# Mutating an antibody Fv against a peptidase inhibitor I78 family protein

The starting design was an antibody Fv modelled against a peptidase inhibitor I78 family protein from Halomonadaceae. Its heavy chain spanned a proline-rich loop, a helix and acidic strands, while its light chain rested on a separate loop. All structures and binding effects described here come from computation rather than experiment.

Target sequence: MPDSNPPHEPAPKPPQVDESEDACGARHVQDRIGRDYDEALGESIQRESGAATLRVIRPGHAYTMEYRGDRINVHIDEGDTITDIGCG

Starting design: VH: DVQLQQSGAELVRPGASVKLSCKASGYYVTGRYMHWVKQTPVHGLEWIGAILIVKGKTAYSQKFKGKATKTADKSSSTAYMELRSLTSEDSAVYYCTIISYYLGQRVYWGQGTLVTVSS VL: DIVMTQSPKSMSMSVGERVTLSCKASENIGENLSWYQQKPEQSPKLLIYGASNRATGVPDRFTGSGSATDFTLTLSSVQAEDLADYYCGQIIGHPYTFGAGTKLELK

Modelled complex:
Amino acid sequence: MPDSNPPHEPAPKPPQVDESEDACGARHVQDRIGRDYDEALGESIQRESGAATLRVIRPGHAYTMEYRGDRINVHIDEGDTITDIGCG
Amino acid sequence: DVQLQQSGAELVRPGASVKLSCKASGYYVTGRYMHWVKQTPVHGLEWIGAILIVKGKTAYSQKFKGKATKTADKSSSTAYMELRSLTSEDSAVYYCTIISYYLGQRVYWGQGTLVTVSS
Amino acid sequence: DIVMTQSPKSMSMSVGERVTLSCKASENIGENLSWYQQKPEQSPKLLIYGASNRATGVPDRFTGSGSATDFTLTLSSVQAEDLADYYCGQIIGHPYTFGAGTKLELK
């Protein structure tokens, strides 16, 4: 019996931004929000965004919070669902 | 930009239930957790829990598990929180909030809903 | 739960004075500390995230510092519009927790 779940919600459109405010290219990968994170998806996010580095932000872990405009942060919940993607 | 519009003030009797709403609008609101925060003069700000509207996933502070139930309507981008078995300890301002990391960290707050439980 | 302890509970200041507010976490939270401002009958507003990053639109007289367990919010020269309640909070562990706040009043 096929899984007849409703269609995946269309990827949201990012707001219009100056490229200097989105130096990590997060606007290009916002359609990944809602998907389950794995290393292959992370590599795709980094490649398609053009970010110099990628950091996964996991709940309950302490991270340095210095801002790096060329680093893309992929925020996940406890179940590895991507909940936000941004520079920093 | 993200805006959060909360339902109006509630005056309720002890023992009743109330269902609060928070309608989100703006960029990508259903893919982020919507958090609920209680504020009283005695306890300050207290996190109640959160819901991820797109998947219906919830988290609760242990203190509030038996008090608060969170639901959502994805099509209207609206989160709901039902408070049951109300007592005077539930009189508070209740906020919904969304944290965004897309362009630096931003926190969006609803305007707050005052709940008054009158004896 | 991670307990956030703020001091002082309140202070009265004159315009132009330098103010330092303290927030201590009961366990190491790295730099994952936020400061919020709340004026009467308004929602809280993010001032500082990541211990030291000013949120959009926050004047540079607000400076956050600290790491691990000890954090400070400094106003270099208090203005009348800065009179508010100030809260610290952490969002790295569940439950998210906040300090009890510091009330800043004009003398």
């Amino acid at each position: 019996m096929p899984d007849s779940n409703p269609p995946h919600e269309p990827a949201p459109k990012p707001p219009q931004v100056d490229e200097s405010e989105d130096a990590c290219g997060a606007r290009h990968v916002q359609d990944r929000i809602g998907r389950d994170y794995d290393e292959a998806l992370g590599e795709s996010i980094q490649r398609e965004s053009g970010a110099a580095t990628l950091r996964v932000i996991r709940p309950g872990h302490a991270y340095t919070m210095e801002y790096r405009g060329d680093r893309i942060n992929v925020h996940i919940d406890e179940g590895d669902t991507i909940t936000d993607i941004g520079c920093g | 930009d993200v805006q959060l519009q909360q339902s109006g003030a509630e005056l309720v009797r002890p023992g009743a239930s109330v269902k609060l709403s928070c309608k989100a609008s703006g960029y990508y609101v259903t893919g982020r957790y919507m958090h609920w925060v209680k504020q009283t003069p005695v306890h300050g700000l207290e996190w109640i829990g959160a819901i991820l509207i797109v998947k219906g996933k919830t988290a609760y502070s242990q203190k509030f598990k038996g008090k608060a139930t969170k639901t959502a309507d994805k099509s209207s981008s609206t989160a709901y929180m039902e408070l049951r078995s109300l007592t005077s300890e539930d009189s508070a301002v209740y906020y919904c909030t969304i944290i965004s990391y897309y362009l630096g960290q931003r926190v969006y707050w609803g305007q707050g809903t005052l709940v008054t439980v009158s004896s | 739960d991670i307990v956030m302890t703020q001091s002082p509970k309140s202070m009265s200041m004159s315009v132009g004075e330098r103010v330092t507010l303290s927030c201590k976490a009961s366990e190491n939270i790295g730099e994952n500390l936020s400061w919020y401002q709340q004026k009467p009958e308004q929602s809280p507003k993010l001032l500082i995230y990541g211990a030291s990053n000013r949120a959009t639109g926050v004047p540079d007289r607000f400076t956050g510092s600290g790491s691990a367990t000890d954090f400070t919010l400094t106003l270099s020269s208090v203005q009348a519009e800065d009179l508010a309640d100030y809260y610290c909070g952490q969002i790295i562990g569940h439950p998210y927790t906040f300090g009890a706040g510091t009330k800043l009043e004009l003398k």

Numbering runs sequentially along each chain rather than following an antibody scheme. Heavy Arg32, Lys55 and Lys57 formed salt bridges with target Asp84, Asp36 and Asp77, respectively. Heavy Tyr27 and Tyr28 lay along the proline-rich loop, heavy Tyr102 leaned on the helix, and the light chain touched the target from Gly60 to Met65.

## Light E31D and I92V

The first candidate, light E31D with I92V, left predicted affinity about the same and was not kept. In CDR-L1, the shorter Asp31 still held target Met65 while avoiding the like charge of target Glu66. In CDR-L3, Val92 retained a backbone hydrogen bond to target Gly60 but lost isoleucine's packing on Gly60, His61 and Ala62. These effects may have cancelled.

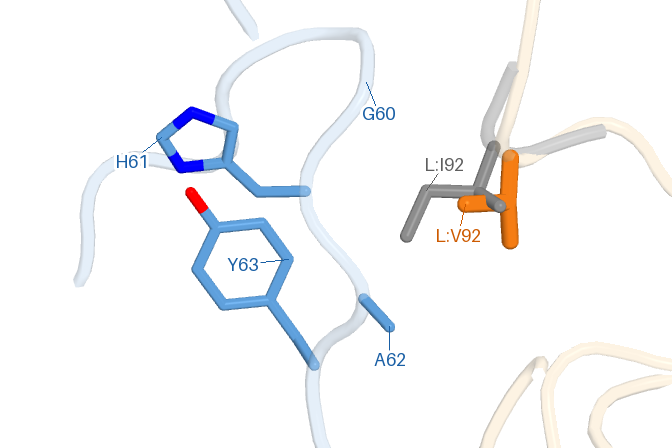
Light I92V beside target Gly60, His61, Ala62 and Tyr63, with the old side chain gray, the new one orange and target residues blue. Throughout, dashed lines are the polar contacts of just the one model drawn; the text counts only contacts that most of the models share.

## Heavy Y28N and I99V

Heavy Y28N with I99V was predicted to be tolerated, without gain. In CDR-H1, Tyr28 had packed against target Pro12, Gln30 and Ile33 and hydrogen-bonded to the Gln30 backbone; Asn28 reached only Ile33. Heavy position 99 merely grazed target Asp84 with either side chain.

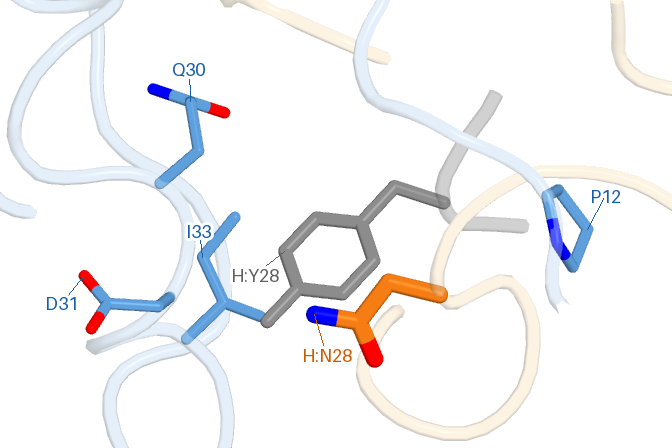
Heavy Y28N near target Pro12, Gln30, Asp31 and Ile33.

## Heavy Y28Q and light G30N

The calculation was indifferent to heavy Y28Q with light G30N. Heavy Gln28 also kept only target Ile33, while light Asn30 added packing on target Ala62. The tyrosine's extra contacts appeared dispensable, and the starting design stayed.

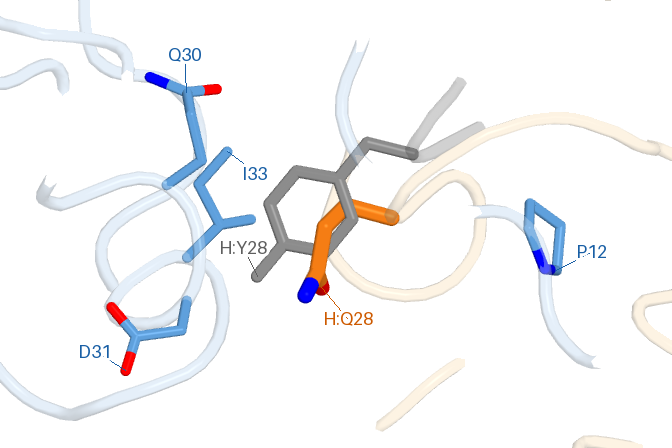
Heavy Y28Q near target Pro12, Gln30, Asp31 and Ile33.

## Light N32Q

Light N32Q was favored by the calculation and became the best design so far. Asn32 in CDR-L1 had only packed on target Met65. One methylene longer, glutamine also reached target Tyr63, packing against it and hydrogen-bonding to its backbone. Neighbouring light Glu31 gained a backbone hydrogen bond to target Tyr63 and contact with Thr64, suggesting a closer fit between the loops.

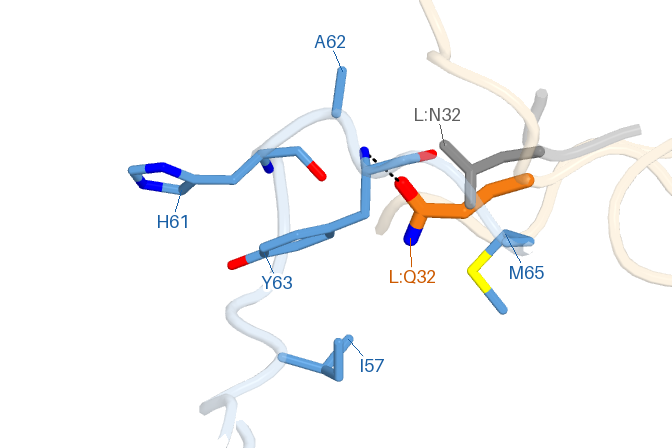
Light N32Q among target Ile57, His61, Ala62, Tyr63 and Met65.

## Heavy Y101F

With heavy Y101F, predicted affinity barely moved. This CDR-H3 residue still packed on target His75 and Asp84 and bonded to Asp84 through its backbone, so the hydroxyl seemed unnecessary. The mutation was not adopted.

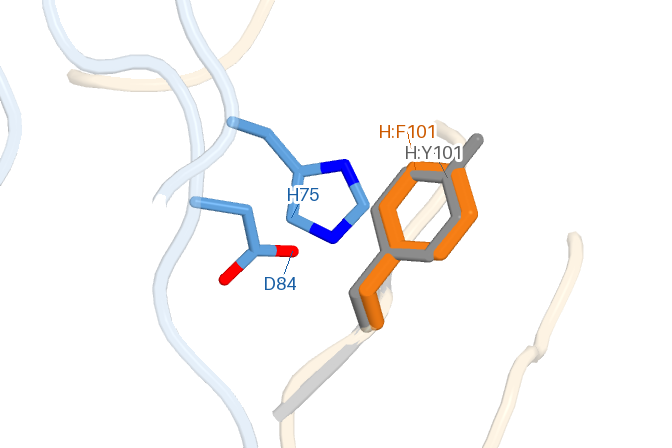
Heavy Y101F against target His75 and Asp84.

## Light I92Q

Light I92Q underperformed in silico and was dropped, despite some new heavy-chain contacts. The backbone bond to target Gly60 survived, but packing on Gly60 through Ala62 disappeared. Valine had lost that packing without an evident penalty, so the site may prefer a branched, nonpolar side chain to a flexible amide.

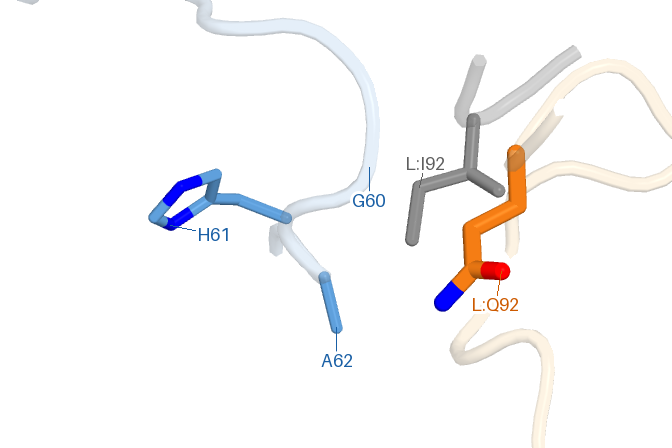
Light I92Q beside target Gly60, His61 and Ala62.

## Heavy Q105M

Heavy Q105M was neutral in the calculation and was left behind. Neither side chain at this CDR-H3 position made lasting contact with the target.

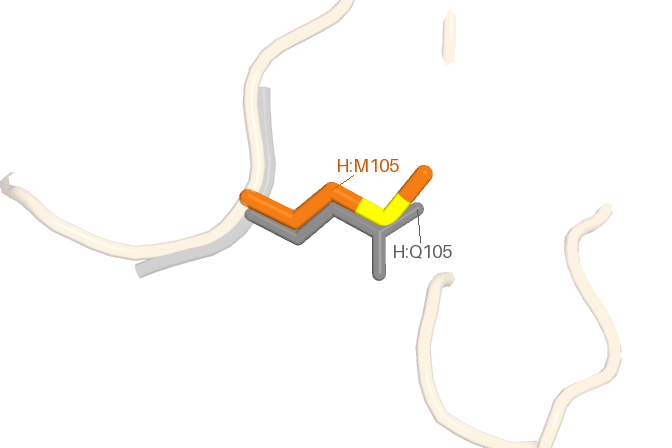
Heavy Q105M, with no target residue close enough to be drawn.

## Heavy Y28F

No real change in affinity was predicted for heavy Y28F. In the best design so far, Tyr28 touched target Pro12 and Ile33 and hydrogen-bonded to the Ile33 backbone. Phenylalanine kept only the Ile33 packing, again at little apparent cost, and was not carried forward.

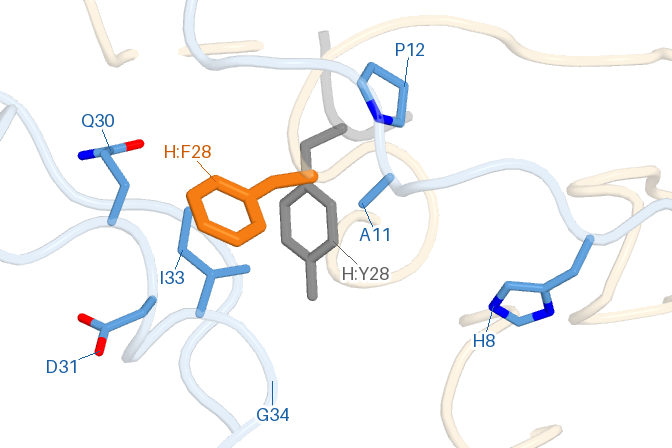
Heavy Y28F near target Pro12, Gln30, Ile33 and Gly34.

## Heavy R32S and light N28T

Heavy R32S with light N28T performed on a par with the best design so far in silico and did not replace it. Serine gave up the CDR-H1 salt bridge to target Asp84, and light Thr28 lost a glancing contact with target Ala62. New contacts may have compensated: heavy Tyr102 formed a backbone bond with target Cys87, and heavy Leu103 packed on target Glu21 and Asp22.

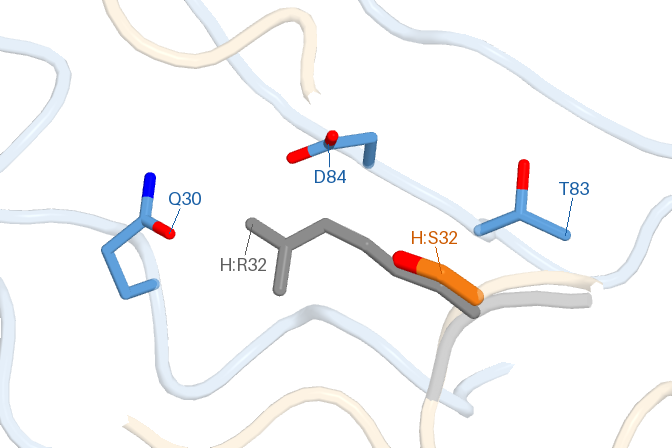
Heavy R32S near target Gln30, Thr83 and Asp84.

## Heavy K57R and Y101L

Heavy K57R and Y101L together were predicted to be tolerated, but were not retained. In CDR-H2, arginine preserved lysine's salt bridge to target Asp77 and hydrogen bond to Thr81, adding packing on Asp77 and Gly79. Heavy Leu101 reproduced tyrosine's contacts, suggesting that a ring was optional. Light Glu31, meanwhile, lost several contacts.

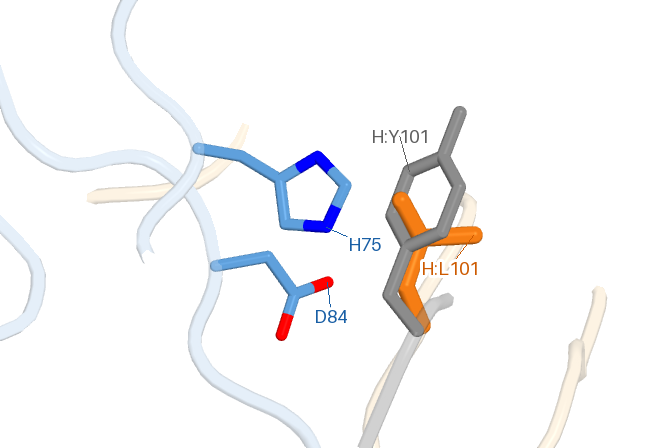
Heavy Y101L against target His75 and Asp84.

## Light Q32L

Predicted affinity held steady with light Q32L, and glutamine stayed. Leucine lost the hydrogen bond and packing with target Tyr63 but still touched Met65. Its hydrophobic bulk may suit methionine well enough to offset those losses.

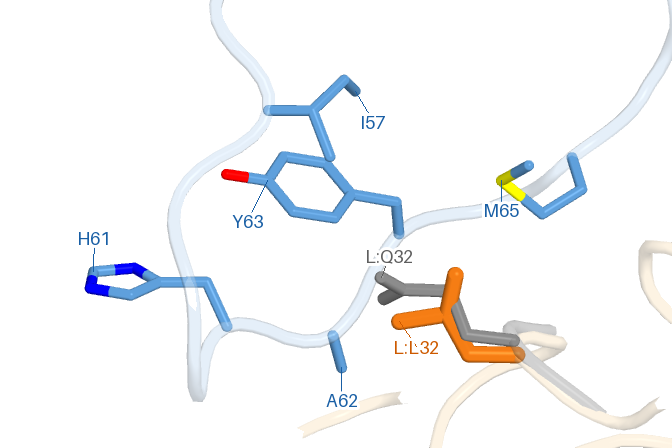
Light Q32L among target Ile57, His61, Ala62, Tyr63 and Met65.

## Heavy Y27N and Y28I

Heavy Y27N with Y28I outperformed the best design so far in silico and took its place. Tyr27 had covered target Lys13 through Pro15 and hydrogen-bonded to Gln30, whereas Asn27 touched only Pro12. Heavy Ile28 gave up target Pro12 and Ile33 and just brushed Pro15.

Those losses do not explain a gain. However, heavy Tyr102 picked up target Val17 and a hydrogen bond to Asp22, and heavy Leu52 packed on target Thr81. Removing two bulky rings may have let the heavy chain settle better, though neither mutation can be credited alone.

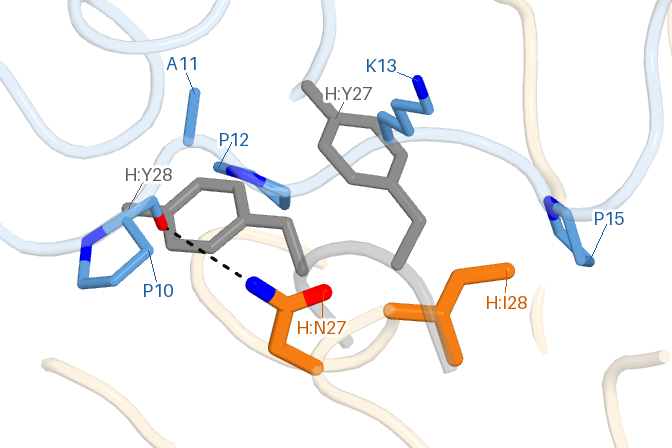
Heavy Y27N and Y28I near target Pro10 through Lys13 and Pro15, with the old binder laid onto the new pose.

## Heavy Y102T

Predicted affinity was far lower with heavy Y102T, which was rejected. This CDR-H3 tyrosine had packed against target Pro14, Val17, Asp22, Ala26, Arg27 and Gln30 and hydrogen-bonded to Asp22. Threonine kept Val17 and the backbone bond to target Cys87, and found a hydrogen bond to Asp84. It was probably too small to fill the space along the helix.

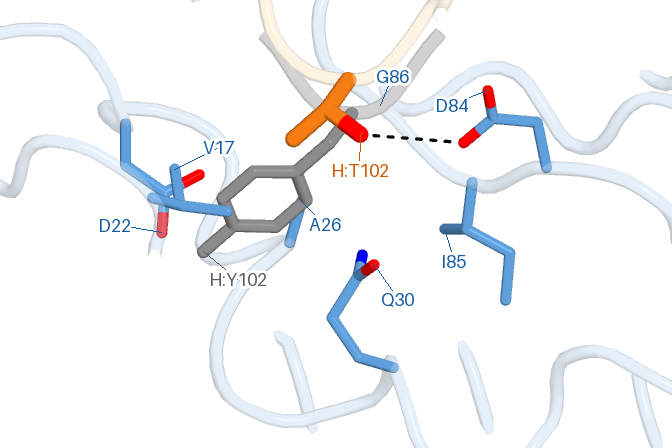
Heavy Y102T among target Val17, Asp22, Ala26, Gln30 and Asp84.

## Heavy N27Y and Y101P

The calculation strongly disfavored heavy N27Y with Y101P, so neither was kept. No reliable binding arrangement emerged to compare contacts with. Tyr27 had been accommodated earlier, making proline the likelier cause: it lacks a backbone NH and restricts the loop where heavy residue 101 had bonded to target Asp84.

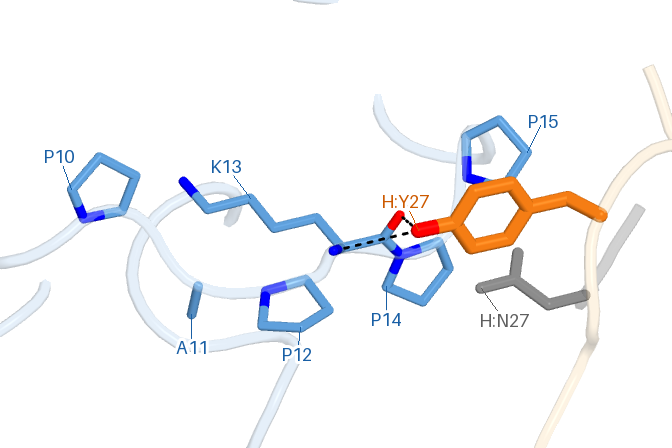
Heavy N27Y beside target Pro10 through Pro15.

## Heavy K57R and light Q32A

Heavy K57R with light Q32A was expected to reduce affinity and was set aside. Heavy Arg57 kept its bonds to target Asp77 and Thr81. Light Ala32 lost the bond to target Tyr63 and scarcely reached Met65, while light Glu31 slipped from target Tyr63 and Thr64. Since Arg57 had been tolerated before, alanine's small size was the more plausible problem.

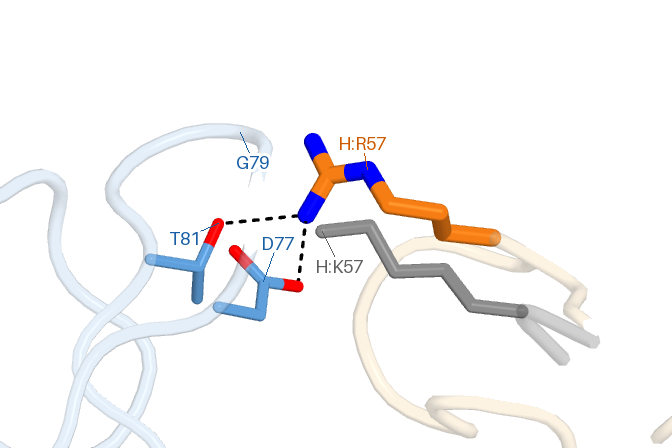
Heavy K57R near target Asp77, Gly79 and Thr81.

## Heavy Y102F and light E31V

Heavy Y102F with light E31V was predicted to be highly damaging and was discarded. Heavy Phe102 retained much of the helix packing but could not hydrogen-bond to target Asp22. Light Val31 kept only packing on target Met65, losing bonds to the Tyr63 and Met65 backbones, and light Gln32 lost its contacts too. Either mutation could have been responsible.

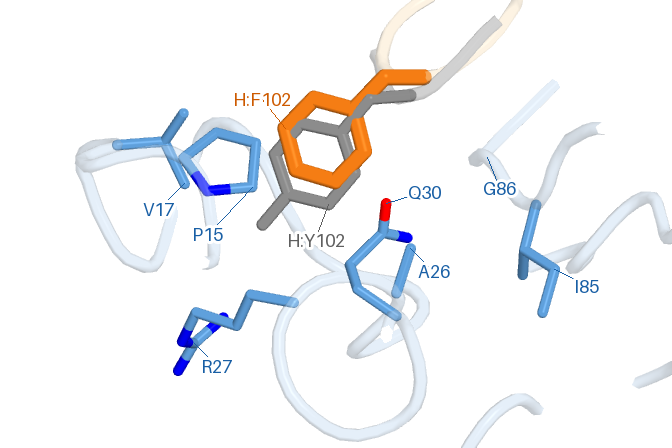
Heavy Y102F among target Pro15, Val17, Ala26, Arg27 and Gln30.

## Heavy R106M

Heavy R106M underperformed badly in silico and was not adopted. The model could not place this candidate on the target with confidence. Arg106 had only grazed target Val17, so direct contacts do not explain the drop. It might support the shape of CDR-H3 or complement the target's negative charge.

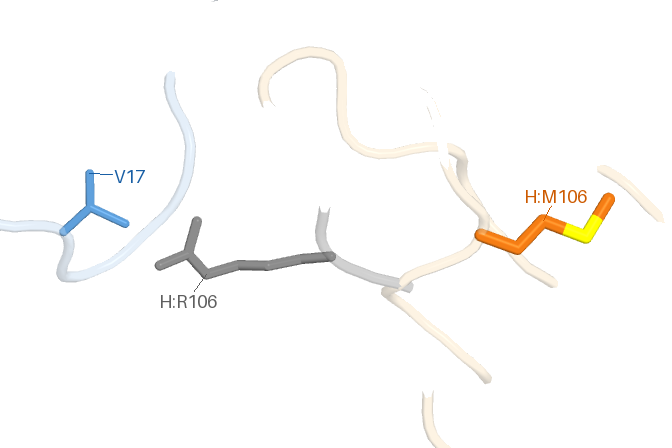
Heavy R106M near target Val17, with the variant laid onto the earlier design's pose.

## Light E31R and G50F

Light E31R with G50F was expected to reduce affinity sharply and was rejected. Arginine removed the like charge near target Glu66 but formed no salt bridge, and both light Arg31 and Gln32 lacked their former hydrogen bonds to the target backbone. In CDR-L2, Phe50 packed on target Met65, which glycine had hardly touched. Crowding there may have disturbed the fit, though the mutations were not tested separately.

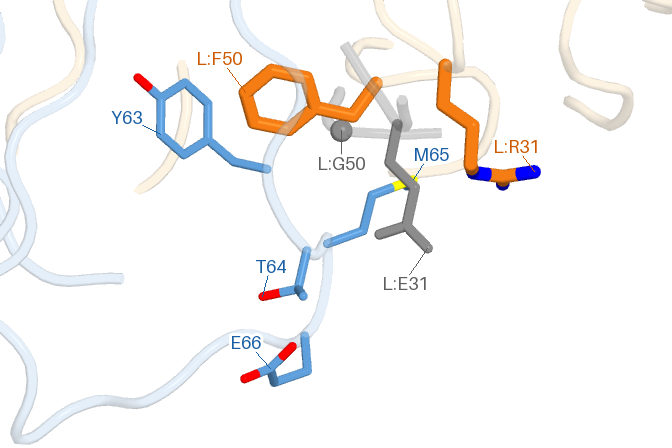
Light E31R and G50F beside target Tyr63, Thr64, Met65 and Glu66.

## The final design

The best design overall carried heavy Y27N, heavy Y28I and light N32Q. Its predicted affinity was far higher than the starting design's, and its interface was modelled with confidence.

Final design: VH: DVQLQQSGAELVRPGASVKLSCKASGNIVTGRYMHWVKQTPVHGLEWIGAILIVKGKTAYSQKFKGKATKTADKSSSTAYMELRSLTSEDSAVYYCTIISYYLGQRVYWGQGTLVTVSS VL: DIVMTQSPKSMSMSVGERVTLSCKASENIGEQLSWYQQKPEQSPKLLIYGASNRATGVPDRFTGSGSATDFTLTLSSVQAEDLADYYCGQIIGHPYTFGAGTKLELK

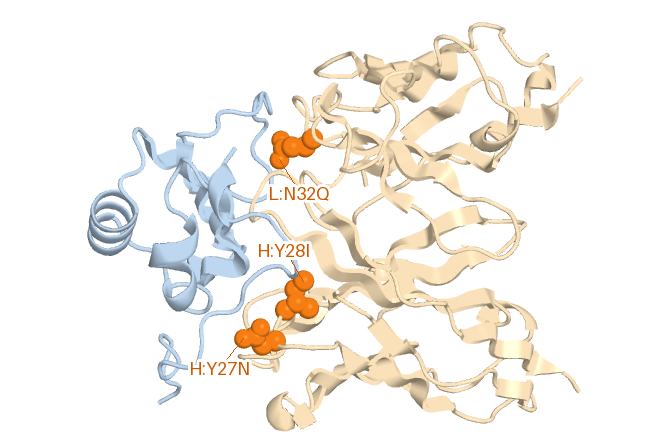
The final complex, with the target pale blue, the binder pale orange and side chains that differ from the start as orange spheres.

## What this target wants from a binder

The predictions favor a large aromatic at heavy 102, with tyrosine covering the target helix and bonding to Asp22. Heavy 101 accepts tyrosine, phenylalanine or leucine against target His75 and Asp84, and heavy 106 is best left as arginine. The smaller Asn27 and Ile28 pair is preferred to two tyrosines in CDR-H1. Positive side chains at heavy 55 and 57 match target Asp36 and Asp77, although their necessity was untested; the salt bridge from heavy 32 appears expendable.

On the light chain, the predictions favor glutamine or leucine at 32 against target Met65, an acidic residue at 31, and isoleucine or valine at 92. They argue against threonine at heavy 102, methionine at heavy 106 and glutamine at light 92. Proline at heavy 101, phenylalanine at heavy 102 or light 50, alanine at light 32, and valine or arginine at light 31 also warrant caution, though each appeared only alongside another mutation.